# Mutating a helical minibinder against a DUF3081 protein

The surface this binder covers spans a target helix, several neighbouring strands and the loops around them. It belongs to a DUF3081 domain-containing protein from Pseudoteredinibacter, and the binder, 80 residues long, meets it with two helices.

Target sequence: MSSPQDRRRILLAAGLIQAHGHQQDGVYHLDQVQLDKGPDGYQICLHYNGVNLNLGFHHTLNSDAANRRELEAFYDRLDRIIKNYS

Starting binder sequence: MEEEEEEEEEEEEEEEEDEELLRQMQKNFNIFVARRRAALAAAAEAGGEAAAALEEEINEEIRFMRNLIRMLRSLIYDDN

Predicted starting complex, target first:
């Protein structure tokens, strides 16, 4: 189950990844996280360690994490990016 | 009584944290835009199609960051 804190983390981290990451072929890379803006440019598609997090225009959050542990590891990585680059 | 208003203070603190997060994102956006526009001005001084391509890239980046801020505002006022 996602929480409002999870969506806030995604939004803040995405901005930092675009601002501080390096871009290659339309994808921004920072600290092993990749940011892709989706085919229409309005989605937030994050990738880390084989797991995808996608946040859509209407705050729809989808993930293909296999279990809670993978998802928690993803959010921990995002928290570290927020702490390091804020 | 007076100590019952501490619960209202906790709600005010949560709202202040959300507004501080929004201010942080707006500050980061403004700094980013300023840096990217300075890079564009330097590229435009050199001339050529490279400056035009950079400008389009920067405009797309600005639109994306504005969308992030809009989504955060929606979360704050719709989820709180």
């Amino acid at each position: 189950m996602s929480s409002p804190q999870d969506r806030r983390r995604i939004l803040l981290a995405a901005g930092l990844i675009q601002a501080h990451g390096h871009q290659q072929d339309g994808v921004y890379h920072l600290d092993q996280v990749q940011l892709d803006k989706g085919p229409d440019g309005y989605q937030i598609c994050l990738h880390y360690n084989g797991v995808n997090l996608n946040l859509g225009f209407h705050h729809t959050l989808n993930s293909d994490a296999a279990n809670r542990r993978e998802l928690e590891a993803f959010y921990d990585r995002l928290d570290r990016i927020i702490k390091n680059y804020s | 009584m007076e100590e019952e208003e501490e619960e209202e203070e906790e709600e005010e603190e949560e709202e202040e944290e959300d507004e501080e997060l929004l201010r942080q994102m707006q500050k980061n956006f403004n700094i980013f835009v300023a840096r990217r526009r300075a890079a564009l001005a330097a590229a435009a001084e050199a001339g050529g199609e490279a400056a035009a391509a950079l400008e389009e890239e920067i405009n797309e980046e600005i639109r994306f960051m504005r969308n992030l801020i809009r989504m955060l505002r929606s979360l704050i006022y719709d989820d709180n």

Every structure and effect here is computed, not measured, and comes from comparing predicted interfaces. All mutations are in the binder, and each mutant is made from and compared with the working design, the best one so far.

## R70V

What happens when Arg70, in the binder's second helix, becomes valine? The mutation is predicted to be harmless. Neither side chain keeps a steady contact with the target, which probably explains the indifference. The working design is unchanged.

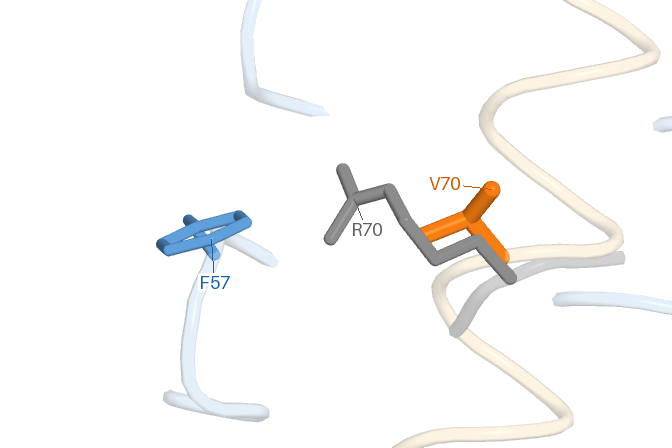
R70V near target Phe57, with the old side chain in gray, the new one in orange and target residues in blue. Here and below, any dashes link polar atoms that lie close in one sampled model; a bond that most other predictions lack is treated as absent in the text.

## M65N

How does a polar asparagine do in place of Met65, on the same helix? The modelled interaction gets weaker, so methionine stays. It packs against target Gly15 and Ala19, whereas asparagine hydrogen-bonds to target Gln18. Those small residues leave a flat patch of helix, and covering it seems worth more than the new bond.

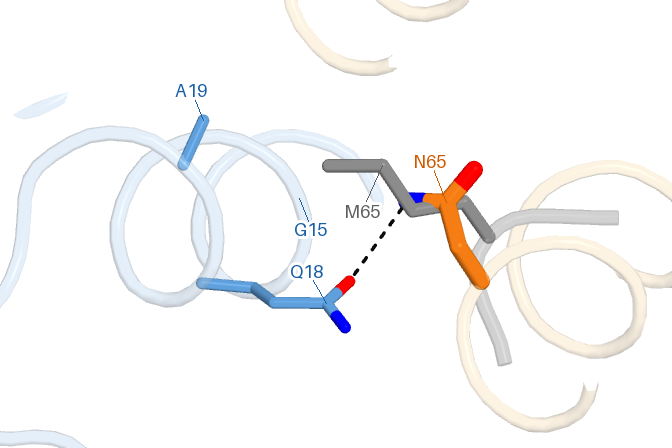
M65N with target Gly15, Gln18 and Ala19.

## E57H

What follows from swapping Glu57, earlier in the second helix, for histidine? This mutant is expected to be a much weaker binder and is dropped. Glutamate only grazes target Gln23 and Tyr28, while histidine hydrogen-bonds to Gln23. Binder Glu61 stops packing on target Gln18, but the contacts do not explain so large a loss.

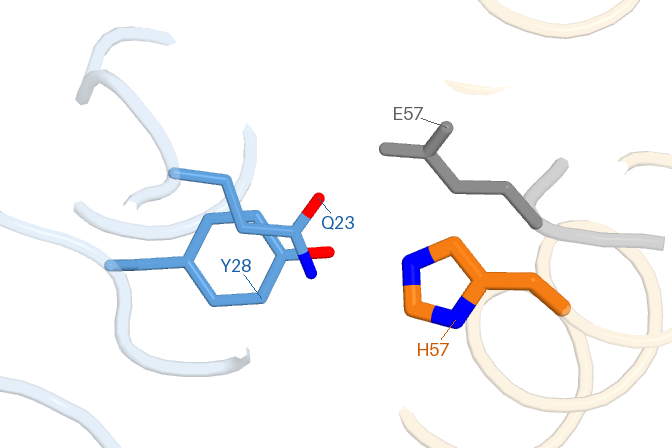
E57H with target Gln23 and Tyr28.

## N67R

What does lengthening Asn67 to arginine do in the middle of the second helix? It is predicted to be helpful, and the mutant becomes the working design. Asparagine hardly reaches target Tyr42 and Phe57, but arginine packs against both. Its long chain and flat, charged tip suit aromatic rings, a likely source of the gain.

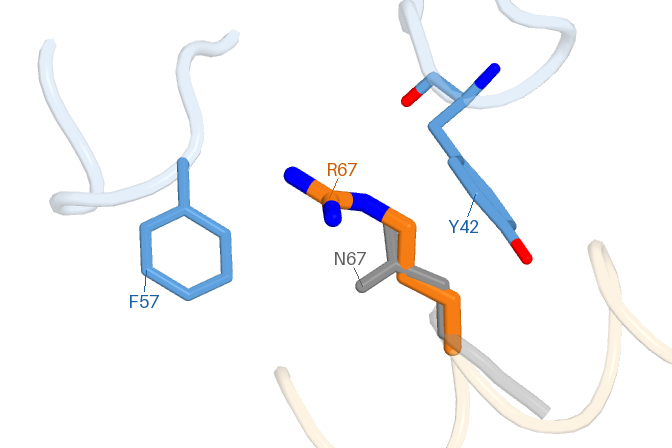
N67R with target Tyr42 and Phe57.

## L68W

How does tryptophan compare with leucine at binder position 68? The modelled interaction gets much weaker, and leucine is kept. Leucine sits against target Ala14 and Ile44. Tryptophan leaves Ala14 and spreads over target Leu11, Gln43, Ile44, Leu55, Gly56 and Phe57, while binder Gln24 and Glu61 lose hydrogen bonds to target Ser86 and Gln18. The large ring may be pushing the binder out of its seat.

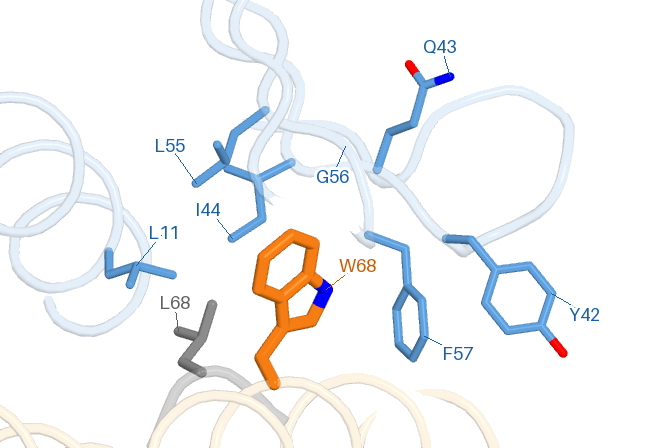
L68W with target Leu11, Ile44, Leu55 and Phe57.

## L75S

What if Leu75, near the end of the second helix, becomes serine? The change is predicted to be very harmful and is discarded. Leucine lies against target Arg7 and His59, which the short, polar serine scarcely reaches. Even charged and polar residues offer carbon surfaces, and these appear to need a nonpolar partner.

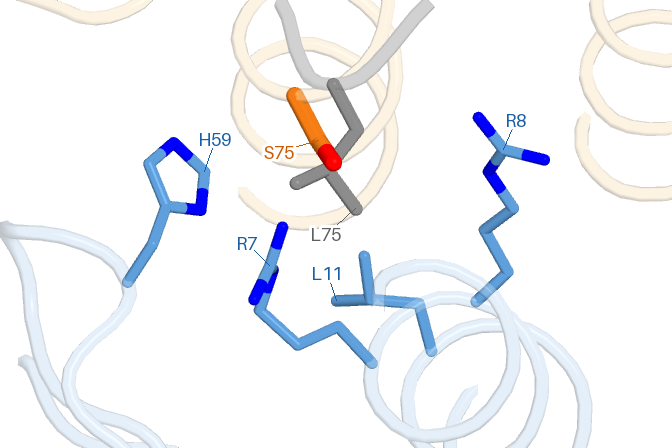
L75S with target Arg7, Arg8, Leu11 and His59.

## E17I/L21I/Q24I/R35K

How does the first helix respond to three isoleucines and a lysine? A much weaker binder is expected, so none is kept. Position 17 has no steady contact either way, and Lys35 preserves the arginine's hydrogen bond to the backbone of target Ala19. Ile21 holds target Leu12 but loses Arg8, and Ile24 can only pack against target Ser86, where glutamine made a hydrogen bond. These losses are plausible causes, though their effects cannot be separated.

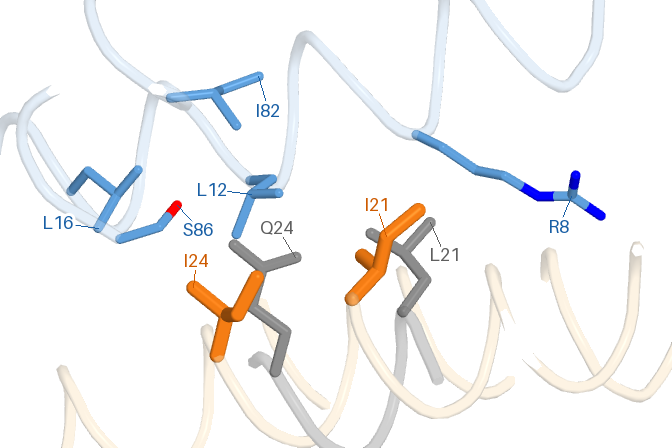
Q24I and L21I with target Arg8, Leu12 and Ser86.

## N28A

What comes of trimming Asn28, in the first helix, to alanine? This is predicted to be harmless, and the working design stays. Asparagine brushes target Leu12, Leu16 and Ser86, and alanine brushes Gly15, Leu16 and Ala19. Neither appears to contribute much.

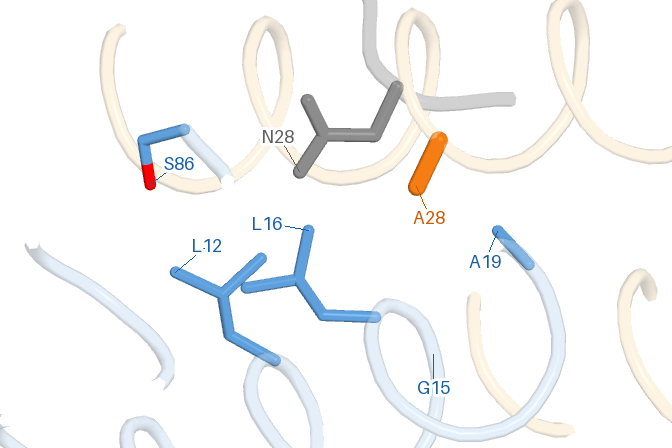
N28A with target Leu12, Gly15, Leu16, Ala19 and Ser86.

## R35K/I58V/M65F/L72M

What do four swaps that preserve charge or nonpolar character add up to? The modelled interaction is about as strong as before, and they are not adopted. Lys35 retains the bond to the backbone of target Ala19, position 58 has no steady contact, and Met72 covers target Arg8 and Leu11 as leucine did. Phe65 keeps target Gly15 and trades Ala19 for Gln18. Together with the asparagine mutant, this suggests that position 65 favors nonpolar bulk.

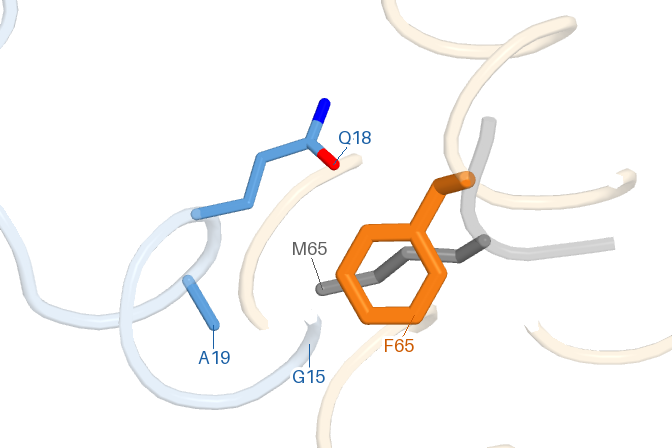
M65F with target Gly15, Gln18 and Ala19.

## Q24T

How does threonine fare in place of Gln24 in the first helix? The modelled interaction becomes much weaker, and glutamine remains. Glutamine packs on target Leu12 and hydrogen-bonds to Ser86, the target's last residue. Threonine makes no steady contact, so in this design it seems too short to bridge the gap.

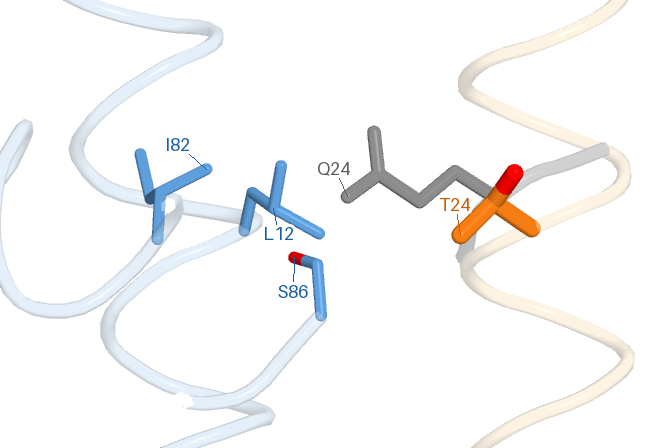
Q24T with target Leu12, Ile82 and Ser86.

## E14Q/A39R/M71R/L72M

What results from removing one acid, adding two arginines and putting methionine at 72? The mutant is expected to be a stronger binder and becomes the working design. Gln14 just brushes target Gln5, Arg39 has no steady contact, and Met72 keeps leucine's contacts with target Arg8 and Leu11.

Met71 packed on target Leu11, Ile44, Leu55 and His59. Arg71 still packs on the first two and hydrogen-bonds to the backbone of target Tyr42, Leu55 and Gly56. Binder Arg36 and Arg67 also gain backbone bonds, to target Gln18 and Gly41. Arginine's nonpolar stem and hydrogen-donating tip suit this mixed site, but no mutant isolates its contribution.

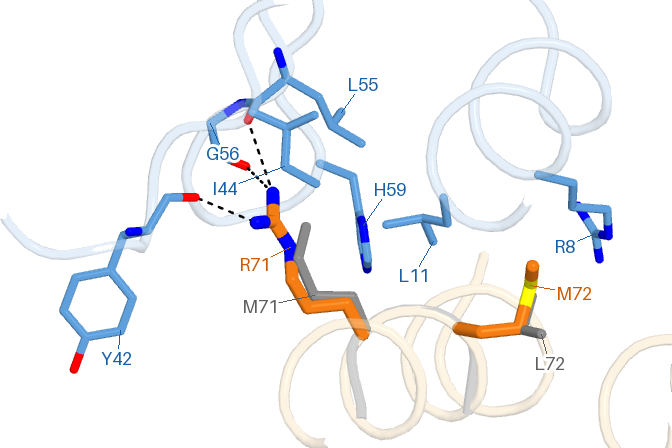
M71R and L72M with target Arg8, Leu11, Tyr42, Ile44, Leu55 and Gly56.

## Q24R/F64L/M65E/R67Y

What is the effect of changing Gln24 along with three residues in the middle of the second helix? The combination is predicted to be very harmful and is set aside. Phe64 contacts target Ala14, Gln18, Leu35, Lys37 and Ile44, while leucine manages only Gln18 and Tyr28. Glu65 leaves target Gly15 for Gln18. Tyr67 shifts its backbone bond from target Gly41 to Tyr42, and Arg24 bonds to the backbone of target Ile82 instead of Ser86. Lost nonpolar packing is a reasonable suspect, although all four changed together.

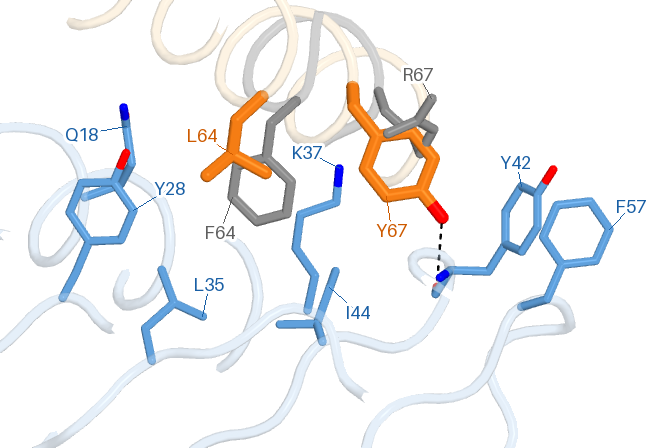
F64L and R67Y with target Gln18, Tyr28, Leu35, Lys37, Tyr42 and Ile44.

## F64S

What happens when Phe64 alone becomes serine? A far weaker binder is expected, and phenylalanine stays. Serine hydrogen-bonds to target Lys37 but gives up the packing between the target's helix, at Ala14 and Gln18, and its strands, at Leu35 and Ile44. A large nonpolar side chain appears necessary to fill that space.

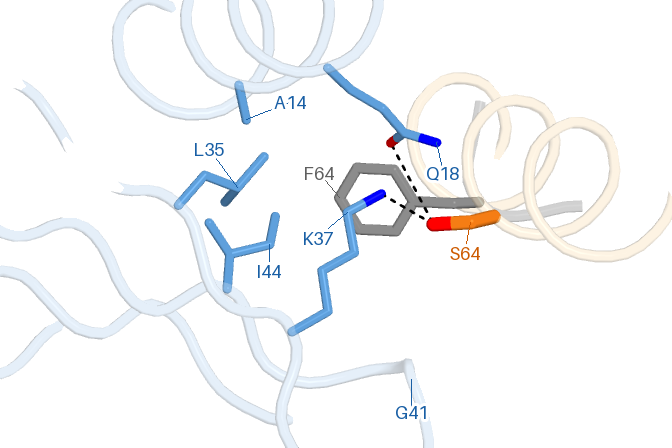
F64S with target Ala14, Gln18, Leu35, Lys37 and Ile44.

## R36K/E57Q/R71G/L75Y

How does the binder take lysine at 36, glutamine at 57, glycine at 71 and tyrosine at 75? The set is predicted to be severely harmful and is rejected. The mutant cannot be placed on the target with confidence, so its contacts are unknown. Glycine removes the side chain that bonded to the target's backbone and can destabilize a helix, while tyrosine may crowd leucine's site by target Arg7 and His59. Both explanations are conjecture.

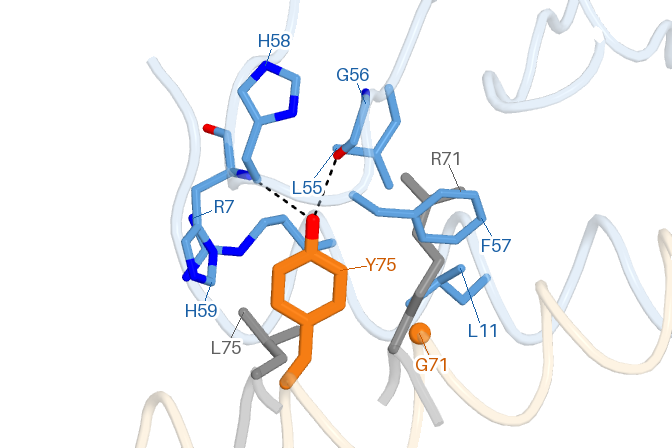
L75Y and R71G with target Arg7, Leu11, Leu55, Gly56 and His59.

## L21I/Q24T/F32L/L75V

What follows when four side chains become smaller or differently branched? The modelled interaction gets weaker, and the working design stands. Ile21 loses target Arg8, and Thr24 packs on target Leu12 and Ser86 without a hydrogen bond. Leu32 only grazes target Gln18, where phenylalanine covered both Gln18 and Ala19, and Val75 loses target Leu11. Several small losses of reach may be adding up.

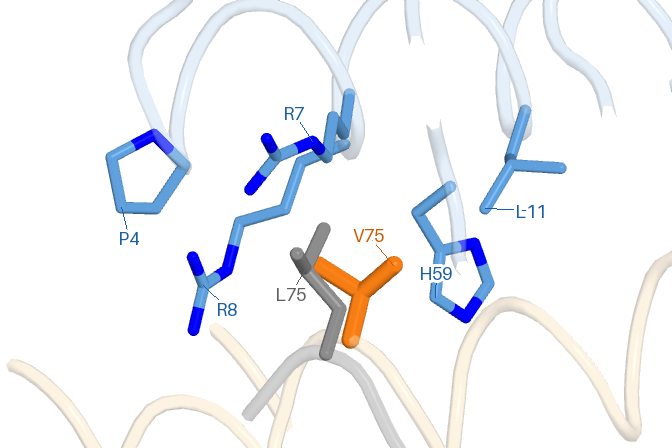
L75V with target Arg7, Arg8, Leu11 and His59.

## Q14A/L21E/R67I/S74H

How do alanine at 14, glutamate at 21, isoleucine at 67 and histidine at 74 work together? They are predicted to be harmful and are not retained. Ala14 loses a glancing contact with target Gln5, and Glu21 replaces packing on target Arg8 with a salt bridge. Ile67 still packs on target Gly41 and Tyr42 but cannot make arginine's backbone bond, and His74 loses serine's hydrogen bond to target His59. The salt bridge seemingly fails to offset these losses, though no single cause can be assigned.

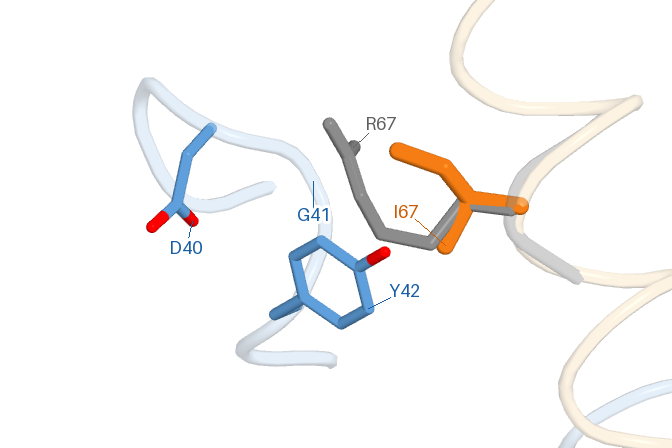
R67I with target Asp40, Gly41 and Tyr42.

## Q24T

What does threonine at 24 do in the current working design? This time it is predicted to be harmless, and glutamine is left in place. Threonine only skims target Leu12 and Ser86, again losing the hydrogen bond. The same mutation was predicted to be very harmful before E14Q/A39R/M71R/L72M. A firmer hold around position 71 might make Gln24 dispensable, but the contacts do not settle this.

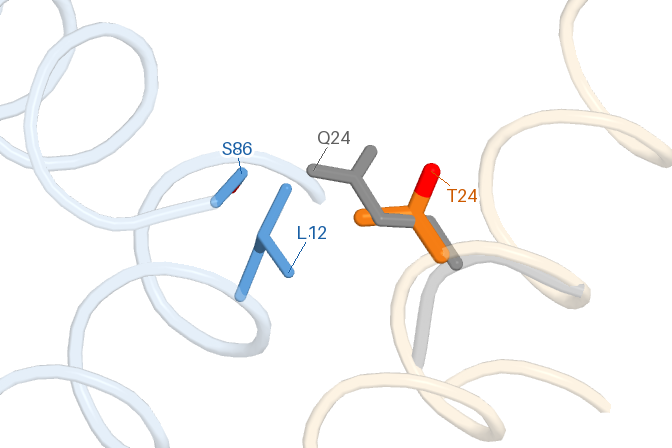
Q24T with target Leu12 and Ser86.

## What the target wants from a binder

The best design carries E14Q/A39R/N67R/M71R/L72M. It has a confidently predicted interface and is expected to be a much stronger binder than the starting design.

Final binder sequence: MEEEEEEEEEEEEQEEEDEELLRQMQKNFNIFVARRRARLAAAAEAGGEAAAALEEEINEEIRFMRRLIRRMRSLIYDDN

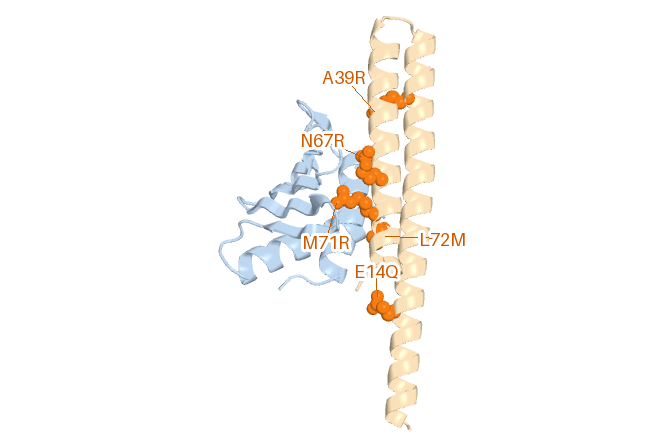
The final complex, with the target in pale blue, the binder in pale orange and side chains that differ from the start as orange spheres.

The predictions favor a well-fitted nonpolar core on the binder's second helix. That means a large ring at 64 between the target's helix and strands, nonpolar cover at 65 over target Gly15, and leucine-sized side chains at 68, against target Ala14 and Ile44, and at 75, against target Arg7 and His59. Beside this core they favor arginine at 67, by target Tyr42, and probably at 71, where it reaches exposed target backbone.

On the first helix, Leu21 and Phe32 cover the target's helix, though they were changed only in groups. Gln24 is the safer choice opposite target Ser86, with an importance that depends on the rest of the design. Binder positions 28 and 70 tolerate the smaller residues tried.

The predictions argue against small polar residues at 64, 65 or 75, tryptophan at 68 and histidine at 57. They also warn against trading close nonpolar packing for a lone hydrogen bond.